The target is the DUF2703 domain-containing protein from Chloroflexota, and the binder is a nanobody.

Target sequence, which may be one domain of the full protein: MEVTMVLTELGKKYHDDIRKLLRESLAEAGLPDQPVEETMIRNDEEALPTKCLGSPTIRIDGFDVEYMEREPDERSAGVRYFNTMAGWKPIPEKGMLVRALQRAKERDQGK

Starting nanobody, numbered sequentially along the chain: QVQLQESGGGLVQAGGSLRLSCAASGNISTSSGMGWYRQAPGKEREFVAAIIGDGTTEYADSVKGRFTISRDNAKNTVYLQMNSLKPEDTAVYYCASQNPFYWGQGTQVTVSS

Folding the sequences together gives this model.
């Protein structure tokens, strides 16, 4: 399993909360020792080669945790807002991350 | 760089209907969501409805079955059809874009009993 995260300068206000949330989600999914490959970018020019959708962009085995296979082509180094039951938030819900991790575990173990 | 322009607010009797419109200008991804929030006097701004790029919709429980959000991607415009309006729906309604995140200036909806 490969877990990657792109963070951006414009989103730095949320970095510590996002890192904590991802670690908690990994632990809840039974993957407390799973490495996260983190990339820090500064601007939209760097968003193209890193495929950044805004901060944070979290991918599991190359699939974005929100979009999955339906990932858009547009790239941004701005703050990313996630769809949550309470509206749009700059930090994803733990449930979104845990579900994405559990799907990836099932692919690796049962497929 | 996103500008949001709401229209369609006004005064309506309870049980009536209104249709809000929000035209967006600037760079909004077709994969990004648009939606509506509202703020009643003395209350916090609350989520009403959203539609995202694949057509998926979300509604606050208080409006489910009465409100319908729709989007015209060619016009970069989102609509909120509000039916069976109640005095509790009285608020300033704000259009919002998801990514990038912006608010409109708001349009007043007043539902009289």
């Amino acid at each position: 399993m490969e877990v990657t995260m792109v963070l951006t300068e414009l989103g730095k206000k949320y970095h510590d909360d996002i890192r904590k949330l991802l670690r908690e989600s990994l632990a809840e999914a039974g993957l407390p020792d799973q490495p996260v490959e983190e990339t820090m970018i500064r601007n939209d020019e760097e968003a193209l080669p890193t495929k950044c959708l805004g901060s944070p962009t979290i991918r599991i085995d190359g699939f974005d945790v929100e979009y999955m296979e339906r990932e858009p082509d547009e790239r941004s180094a701005g703050v990313r807002y996630f769809n949550t039951m309470a509206g749009w938030k700059p930090i994803p819900e733990k449930g979104m991350l845990v579900r994405a991790l559990q799907r990836a575990k099932e692919r690796d173990q049962g497929k | 760089q996103v500008q949001l322009q709401e229209s369609g607010g006004g005064l309506v009797q309870a049980g009536g209907s209104l249709r809000l419109s929000c035209a967006a200008s600037g760079n909004i991804s077709t994969s990004s969501g648009m939606g509506w929030y509202r703020q009643a006097p003395g209350k916090e701004r609350e989520f009403v409805a959203a539609i995202i790029g694949d057509g998926t919709t979300e509604y606050a429980d208080s409006v489910k079955g009465r409100f319908t959000i729709s989007r015209d991607n060619a016009k970069n415009t989102v609509y909120l059809q509000m039916n069976s309006l109640k005095p509790e729906d009285t608020a300033v309604y704000y259009c919002a874009s998801q990514n990038p995140f912006y608010w409109g200036q708001g349009t007043q909806v007043t539902v009289s009993s």

Every structure, contact and ranking described here was computed from predicted models, and nothing was measured at the bench.

Trial 1 made the edits S31L + A50L, one in CDR1 and one in CDR2. The pair ranked worse than the starting design, which stayed on as the template. In the template, the binder's S31 packed against the target's P72, and its A50 sat against the target's W88. With both leucines in place, the model no longer settled on a reliable arrangement of the two proteins, so no new contacts can be read for either. Both edits put a bulkier side chain where a small one had been touching the target, and crowding is a plausible reason. Since they were made together, the trial can't say which one did the damage.

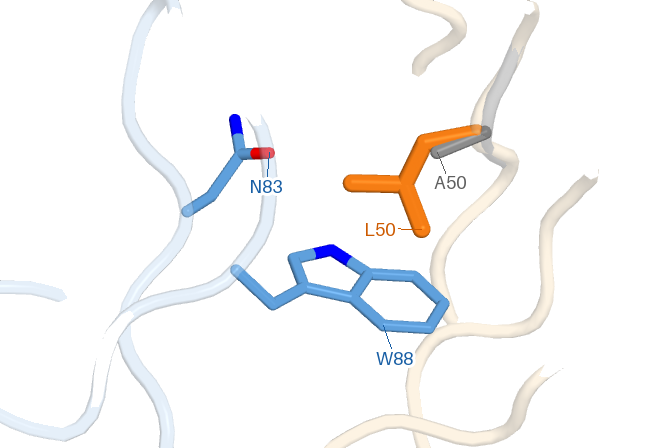
Close-up of A50L, with the variant laid onto the earlier design's pose: the old side chain is gray, the new one orange, and the target's N83 and W88 blue. Only one of the repeated predictions is pictured each time, with dashes for its possible hydrogen bonds; only those that persist from model to model count as bonds in the text.

Trial 2 made the edit D54N in CDR2. It was predicted to be harmless, ranking about level with the template, and it was not carried forward. The template's D54 formed a salt bridge with the target's R70. Asparagine has no charge, so that salt bridge went, and N54 instead used its side chain to hydrogen-bond the backbone of the target's E66. Elsewhere, the backbone of the binder's S29 gained a hydrogen bond to E74, and Q98 gained one to E66. These new polar contacts may have made up for the lost charge pairing.

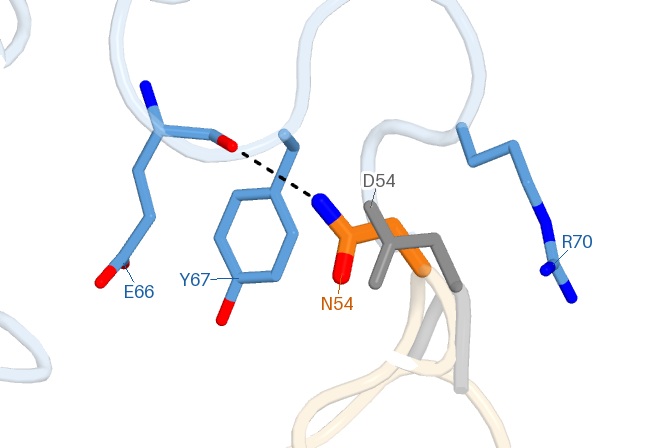
Close-up of D54N, with the old binder laid onto the new pose, showing the target's E66, Y67 and R70.

Trial 3 made the edit G35R, at the end of CDR1. It ranked worse, and the template stood. G35 made only slight contact with the target's W88, and glycine has no side chain to take up space there. Once arginine replaced it, the predicted complex lost its definition. A long, charged side chain probably had no room at a spot where the two proteins already lay close, though without a dependable model this remains an inference.

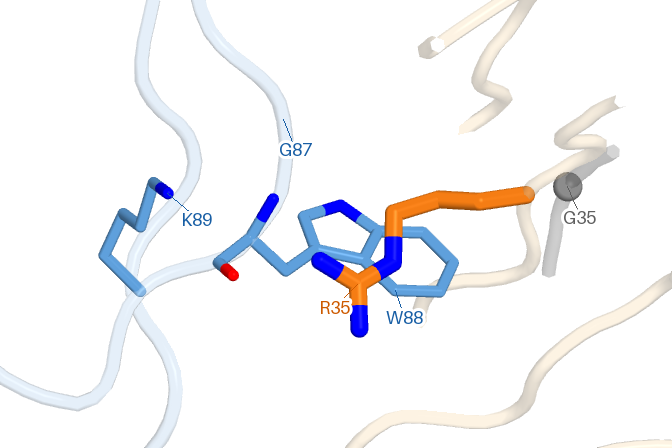
Close-up of G35R, with the variant laid onto the earlier design's pose, beside the target's G87, W88 and K89.

Trial 4 made the edits S29V + D54Y, in CDR1 and CDR2. Together they ranked about the same as the template, and neither was kept. S29 had hydrogen-bonded the target's E74, while V29, which has no polar group on its side chain, made no lasting contact with the target. D54 had held R70 through a salt bridge, and Y54 packed against that same arginine instead. An aromatic ring can lie well against an arginine side chain, which may have softened the loss of charge pairing, but the trial doesn't separate the two edits.

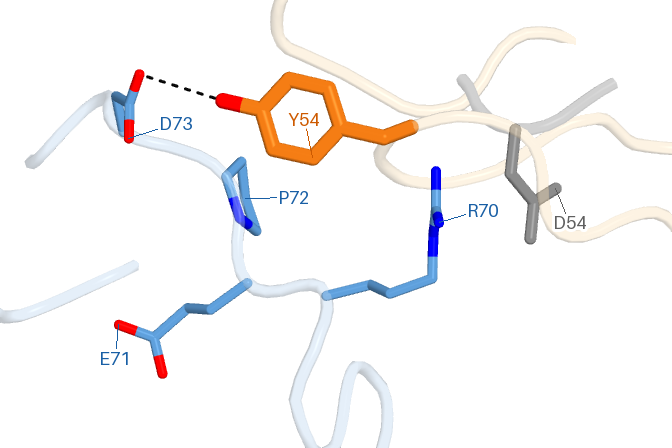
Close-up of D54Y, with the target's R70, E71, P72 and D73.

Trial 5 made the edit G35V, returning to the CDR1 glycine near the target's W88. This, too, was predicted to be harmful, and the template was unchanged. Valine is much smaller than arginine and carries no charge, yet the model again failed to commit to a binding arrangement. Size is the feature the two replacements share, since any side chain is larger than glycine's single hydrogen. The likeliest reading is that this position tolerates little or no added bulk.

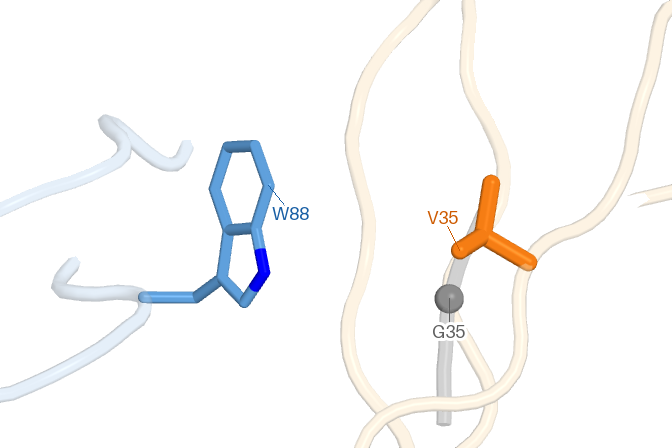
Close-up of G35V beside the target's W88.

Trial 6 made the edit Q98V in CDR3. It ranked lower than the template and was dropped. Q98 had been doing two jobs: its side chain hydrogen-bonded the backbone of the target's Y81, and it also packed on Y81 and W88. With valine there, no trustworthy interface was predicted. Valine can still make nonpolar contact, but its side chain can't form a hydrogen bond, and that is the probable cost.

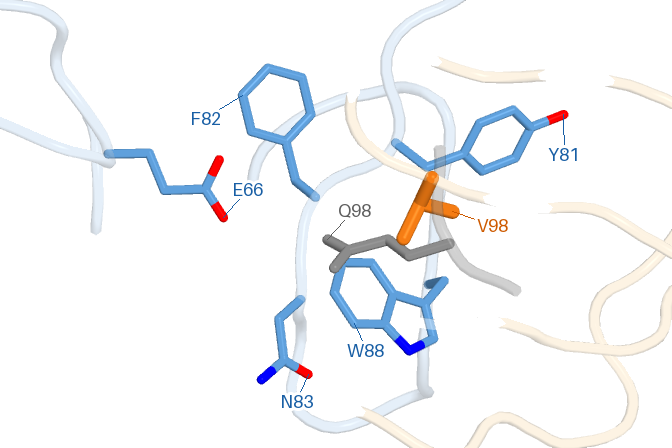
Close-up of Q98V, with the target's E66, Y81, F82, N83 and W88.

Trial 7 made the edit N99P, one residue further along CDR3. It ranked worse, so the template held. N99's side chain had hydrogen-bonded the backbone of the target's Y81. For P99 the prediction gave no pose worth interpreting. Proline can't make that side-chain hydrogen bond, and it also restricts the shapes the loop's backbone can adopt. The stiffened loop may be the larger problem, but the contacts alone can't settle it.

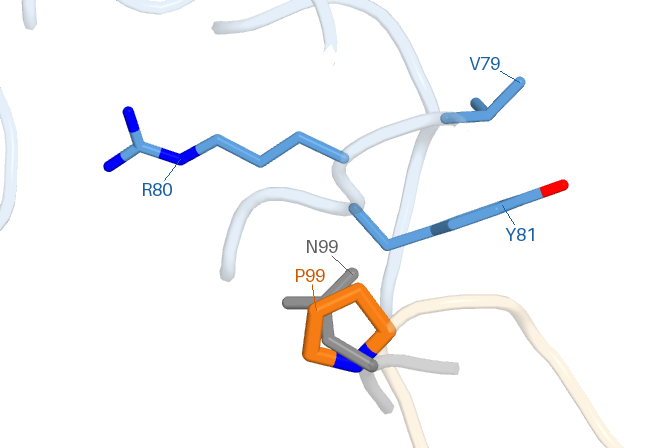
Close-up of N99P, with the variant laid onto the earlier design's pose, near the target's V79, R80 and Y81.

Trial 8 made the edit F101L, at the far end of CDR3. It ranked better and became the new template, so every later trial carried L101. The direct contacts hardly changed: F101 had packed on the target's Y81 and W88, and L101 packed on the same two residues. The visible difference was next door, where the binder's Q98 gained a hydrogen bond to the target's N83. Leucine is smaller than phenylalanine and may have let the loop settle a little differently, but the contacts give only a partial explanation.

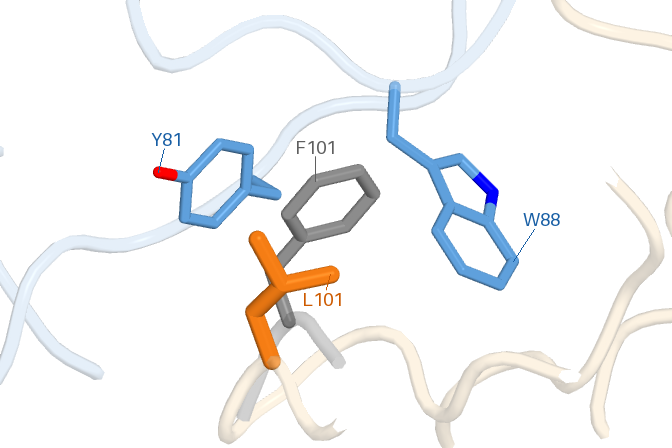
Close-up of F101L against the target's Y81 and W88.

Trial 9 made the edit T30S in CDR1. It ranked about the same as the new template and was not adopted. Neither T30 nor S30 had a lasting contact with the target. The two side chains are also alike, both small and both bearing a hydroxyl, so a flat result is what one would expect.

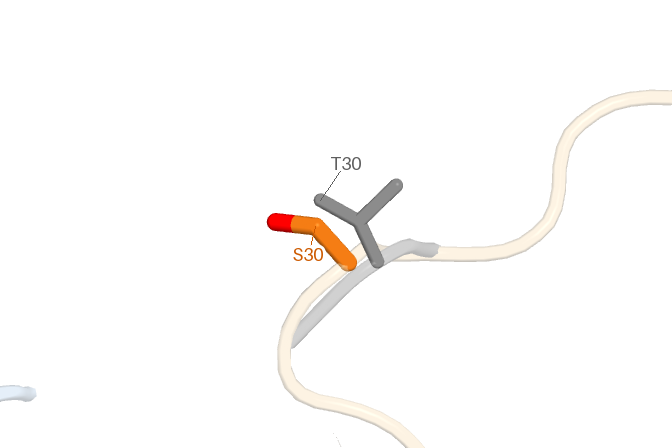
Close-up of T30S, where no target residue is close enough to be drawn.

Trial 10 made the edit N99R in CDR3. It ranked far worse, and the template was kept. In this template, N99 both hydrogen-bonded the backbone of the target's Y81 and packed on Y81. With arginine in its place, the predicted interface could not be relied on. Arginine is able to hydrogen-bond, so polarity alone doesn't account for the drop. It is also long and positively charged, and the target has arginines of its own in this area, including R80, so repulsion between like charges is one possible cause.

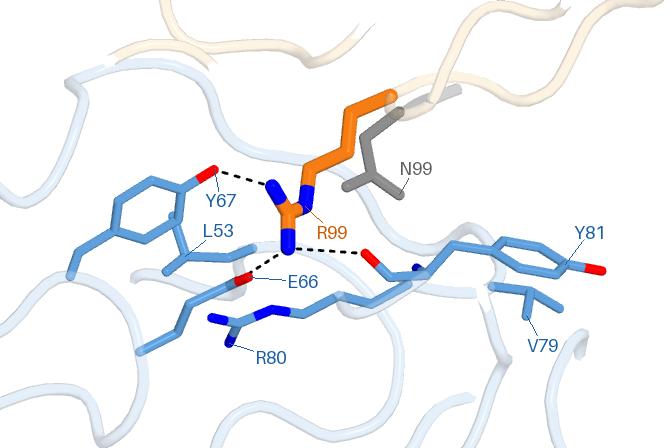
Close-up of N99R, with the target's L53, E66, Y67, V79, R80 and Y81.

Trial 11 made the edit N99P, this time on the template carrying L101. It ranked far worse, a larger drop than the same edit showed on the starting design. The contacts at stake were N99's hydrogen bond to the backbone of Y81 and its packing on Y81, and once more no firm pose came out. Changing the neighboring L101 had not made proline acceptable, which again fits a loop that needs some freedom at this point.

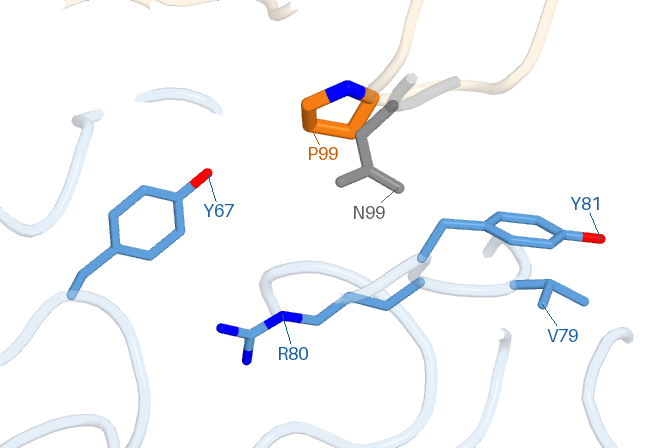
Close-up of N99P on the later template, with the variant laid onto the earlier design's pose, near the target's Y67, V79, R80 and Y81.

Trial 12 made the edit Q98M in CDR3. It was predicted to be very harmful, and the template stayed in place. By now Q98 hydrogen-bonded both the backbone of the target's Y81 and the target's N83, while packing on W88. Methionine is close to glutamine in length, so it keeps much of the size but loses the polar end. The model's confidence in the complex collapsed, which suggests that the hydrogen bonds matter here more than filling the space.

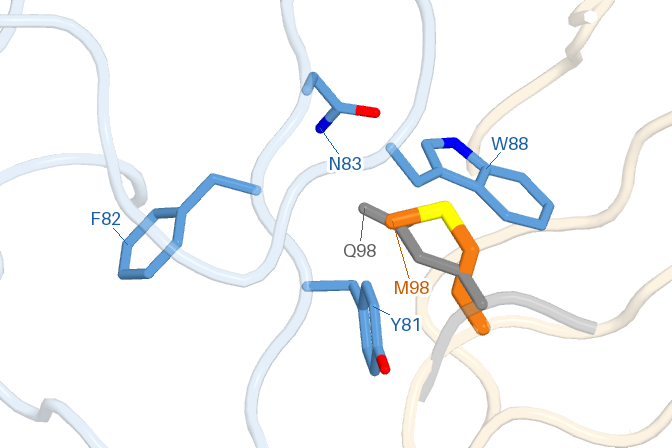
Close-up of Q98M, with the variant laid onto the earlier design's pose, and the target's Y81, F82, N83 and W88.

Trial 13 made the edit S29L in CDR1. It ranked about level with the template and was not taken up. S29 had hydrogen-bonded the target's E74, whereas L29 packed on E74 and S76. A greasy side chain gains little from resting on a charged residue and a polar one, so the swap of one modest contact for another plausibly came out even.

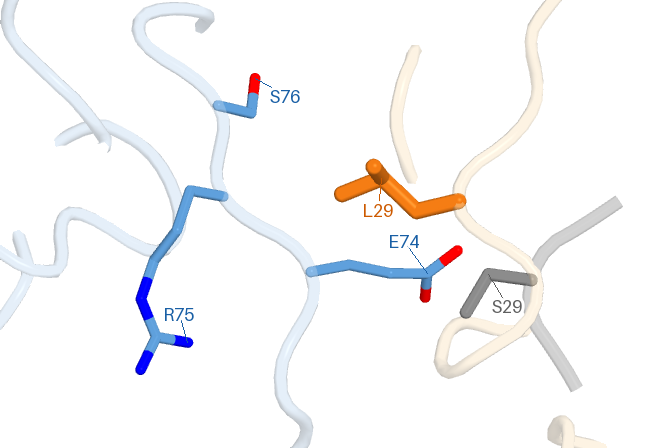
Close-up of S29L, with the target's E74, R75 and S76.

Trial 14 made the edit Q98P in CDR3. It ranked far worse and was discarded. The same contacts were at risk as with methionine: the hydrogen bonds to the backbone of Y81 and to N83, and the packing on W88. Proline's side chain can't hydrogen-bond either, and no credible interface was modelled. Valine, methionine and proline differ in size and shape, but all three lack glutamine's polar group, the simplest common explanation.

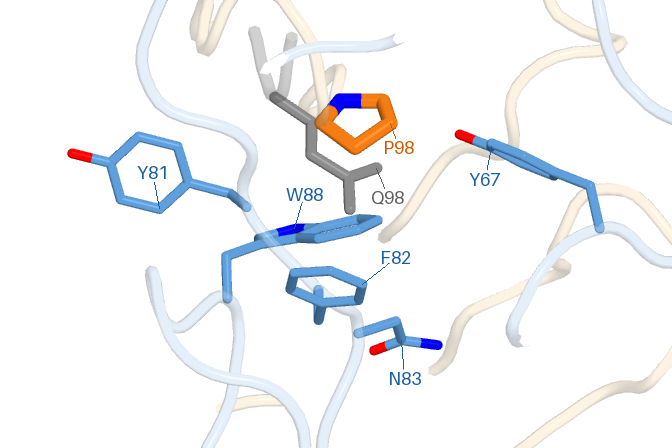
Close-up of Q98P, with the target's Y67, Y81, F82, N83 and W88.

Trial 15 made the edit I52Q in CDR2. It ranked better and became the template, now carrying Q52 as well as L101. I52 had only grazed the target's N83, while Q52 packed on it properly. N83 is polar, so a polar glutamine is probably better company for it than a greasy isoleucine.

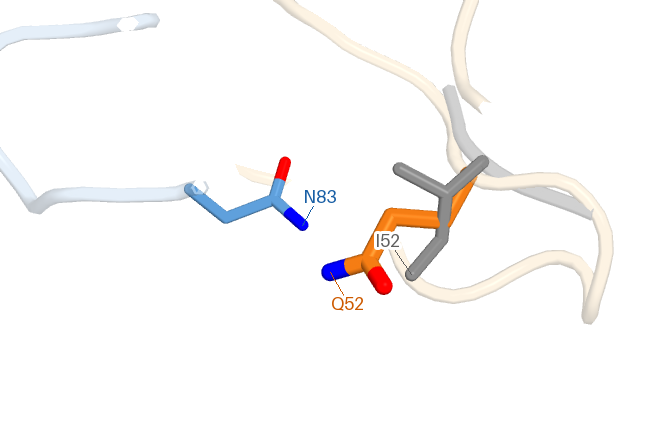
Close-up of I52Q beside the target's N83.

Trial 16 made the edits E58N + N99F, in CDR2 and CDR3. The pair ranked better, and both were kept. E58 had made no lasting contact, while N58 hydrogen-bonded the target's N83 and the backbone of T84. N99 gave up its contacts with Y81, and F99 packed instead on L53, P72, E74, R75 and S76. The binder's S31 moved off P72, packing on Y67 and R70 and hydrogen-bonding the backbone of R70. There were losses too: the hydrogen bonds from S29 to E74 and from Q98 to N83. A broad aromatic side chain reaching several residues may explain much of the gain, but the trial doesn't divide the credit between the two edits.

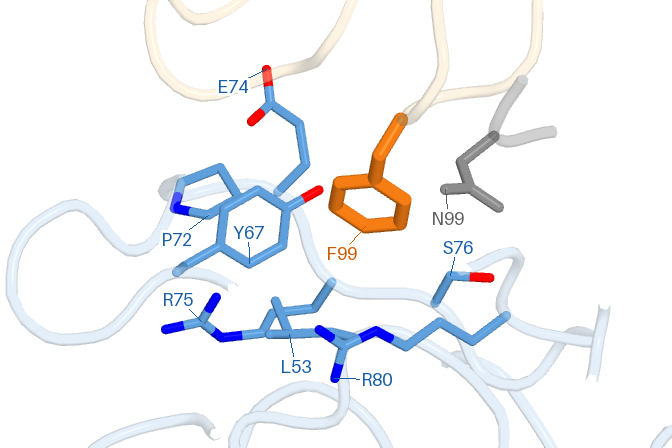
Close-up of N99F, with the target's L53, Y67, P72, E74, R75, S76 and R80.

That left the design with I52Q, E58N, N99F and F101L as the best of the run, ranked far better than the start, with a confidently predicted interface.

Final nanobody: QVQLQESGGGLVQAGGSLRLSCAASGNISTSSGMGWYRQAPGKEREFVAAIQGDGTTNYADSVKGRFTISRDNAKNTVYLQMNSLKPEDTAVYYCASQFPLYWGQGTQVTVSS

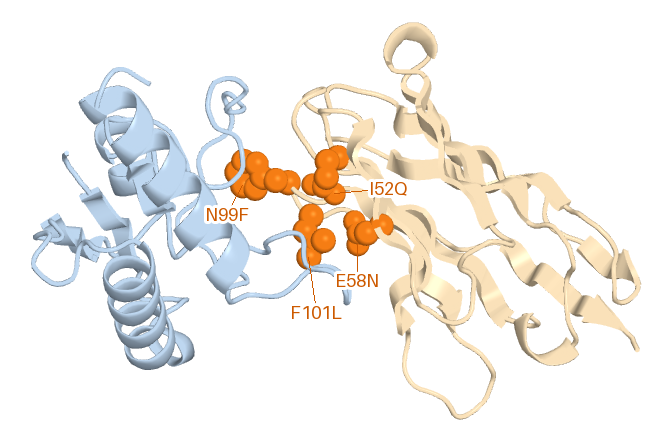
The whole final complex, with the target in pale blue, the binder in pale orange, and the side chains that differ from the start as orange spheres.

What the predictions favor for this target is a binder that keeps its CDR3 anchored and meets polar residues with polar side chains. Position 98 carries much of the interface and favors glutamine: in the final model it hydrogen-bonds E66 and the backbone of Y81 and packs on W88, and all three replacements without its polar group ranked lower. Position 99 seems to suit a large aromatic that can spread over L53, P72 and the residues from E74 to S76, though phenylalanine was only tried alongside E58N. Proline and arginine are best avoided there. At position 101, leucine against W88 was favored over phenylalanine.

Around the target's N83, polar side chains from CDR2 look right. Glutamine at 52 ranked better by itself, and asparagine at 58 probably adds to it, with the same doubt about shared credit. Near W88, position 35 should stay glycine, since both larger side chains ranked worse. Small residues at 31 and 50 are the cautious choice, because enlarging both at once was harmful. Positions 29, 30 and 54 were more forgiving: the changes tried there, singly or together, left the ranking about where it was, so they are less promising places to look for large gains.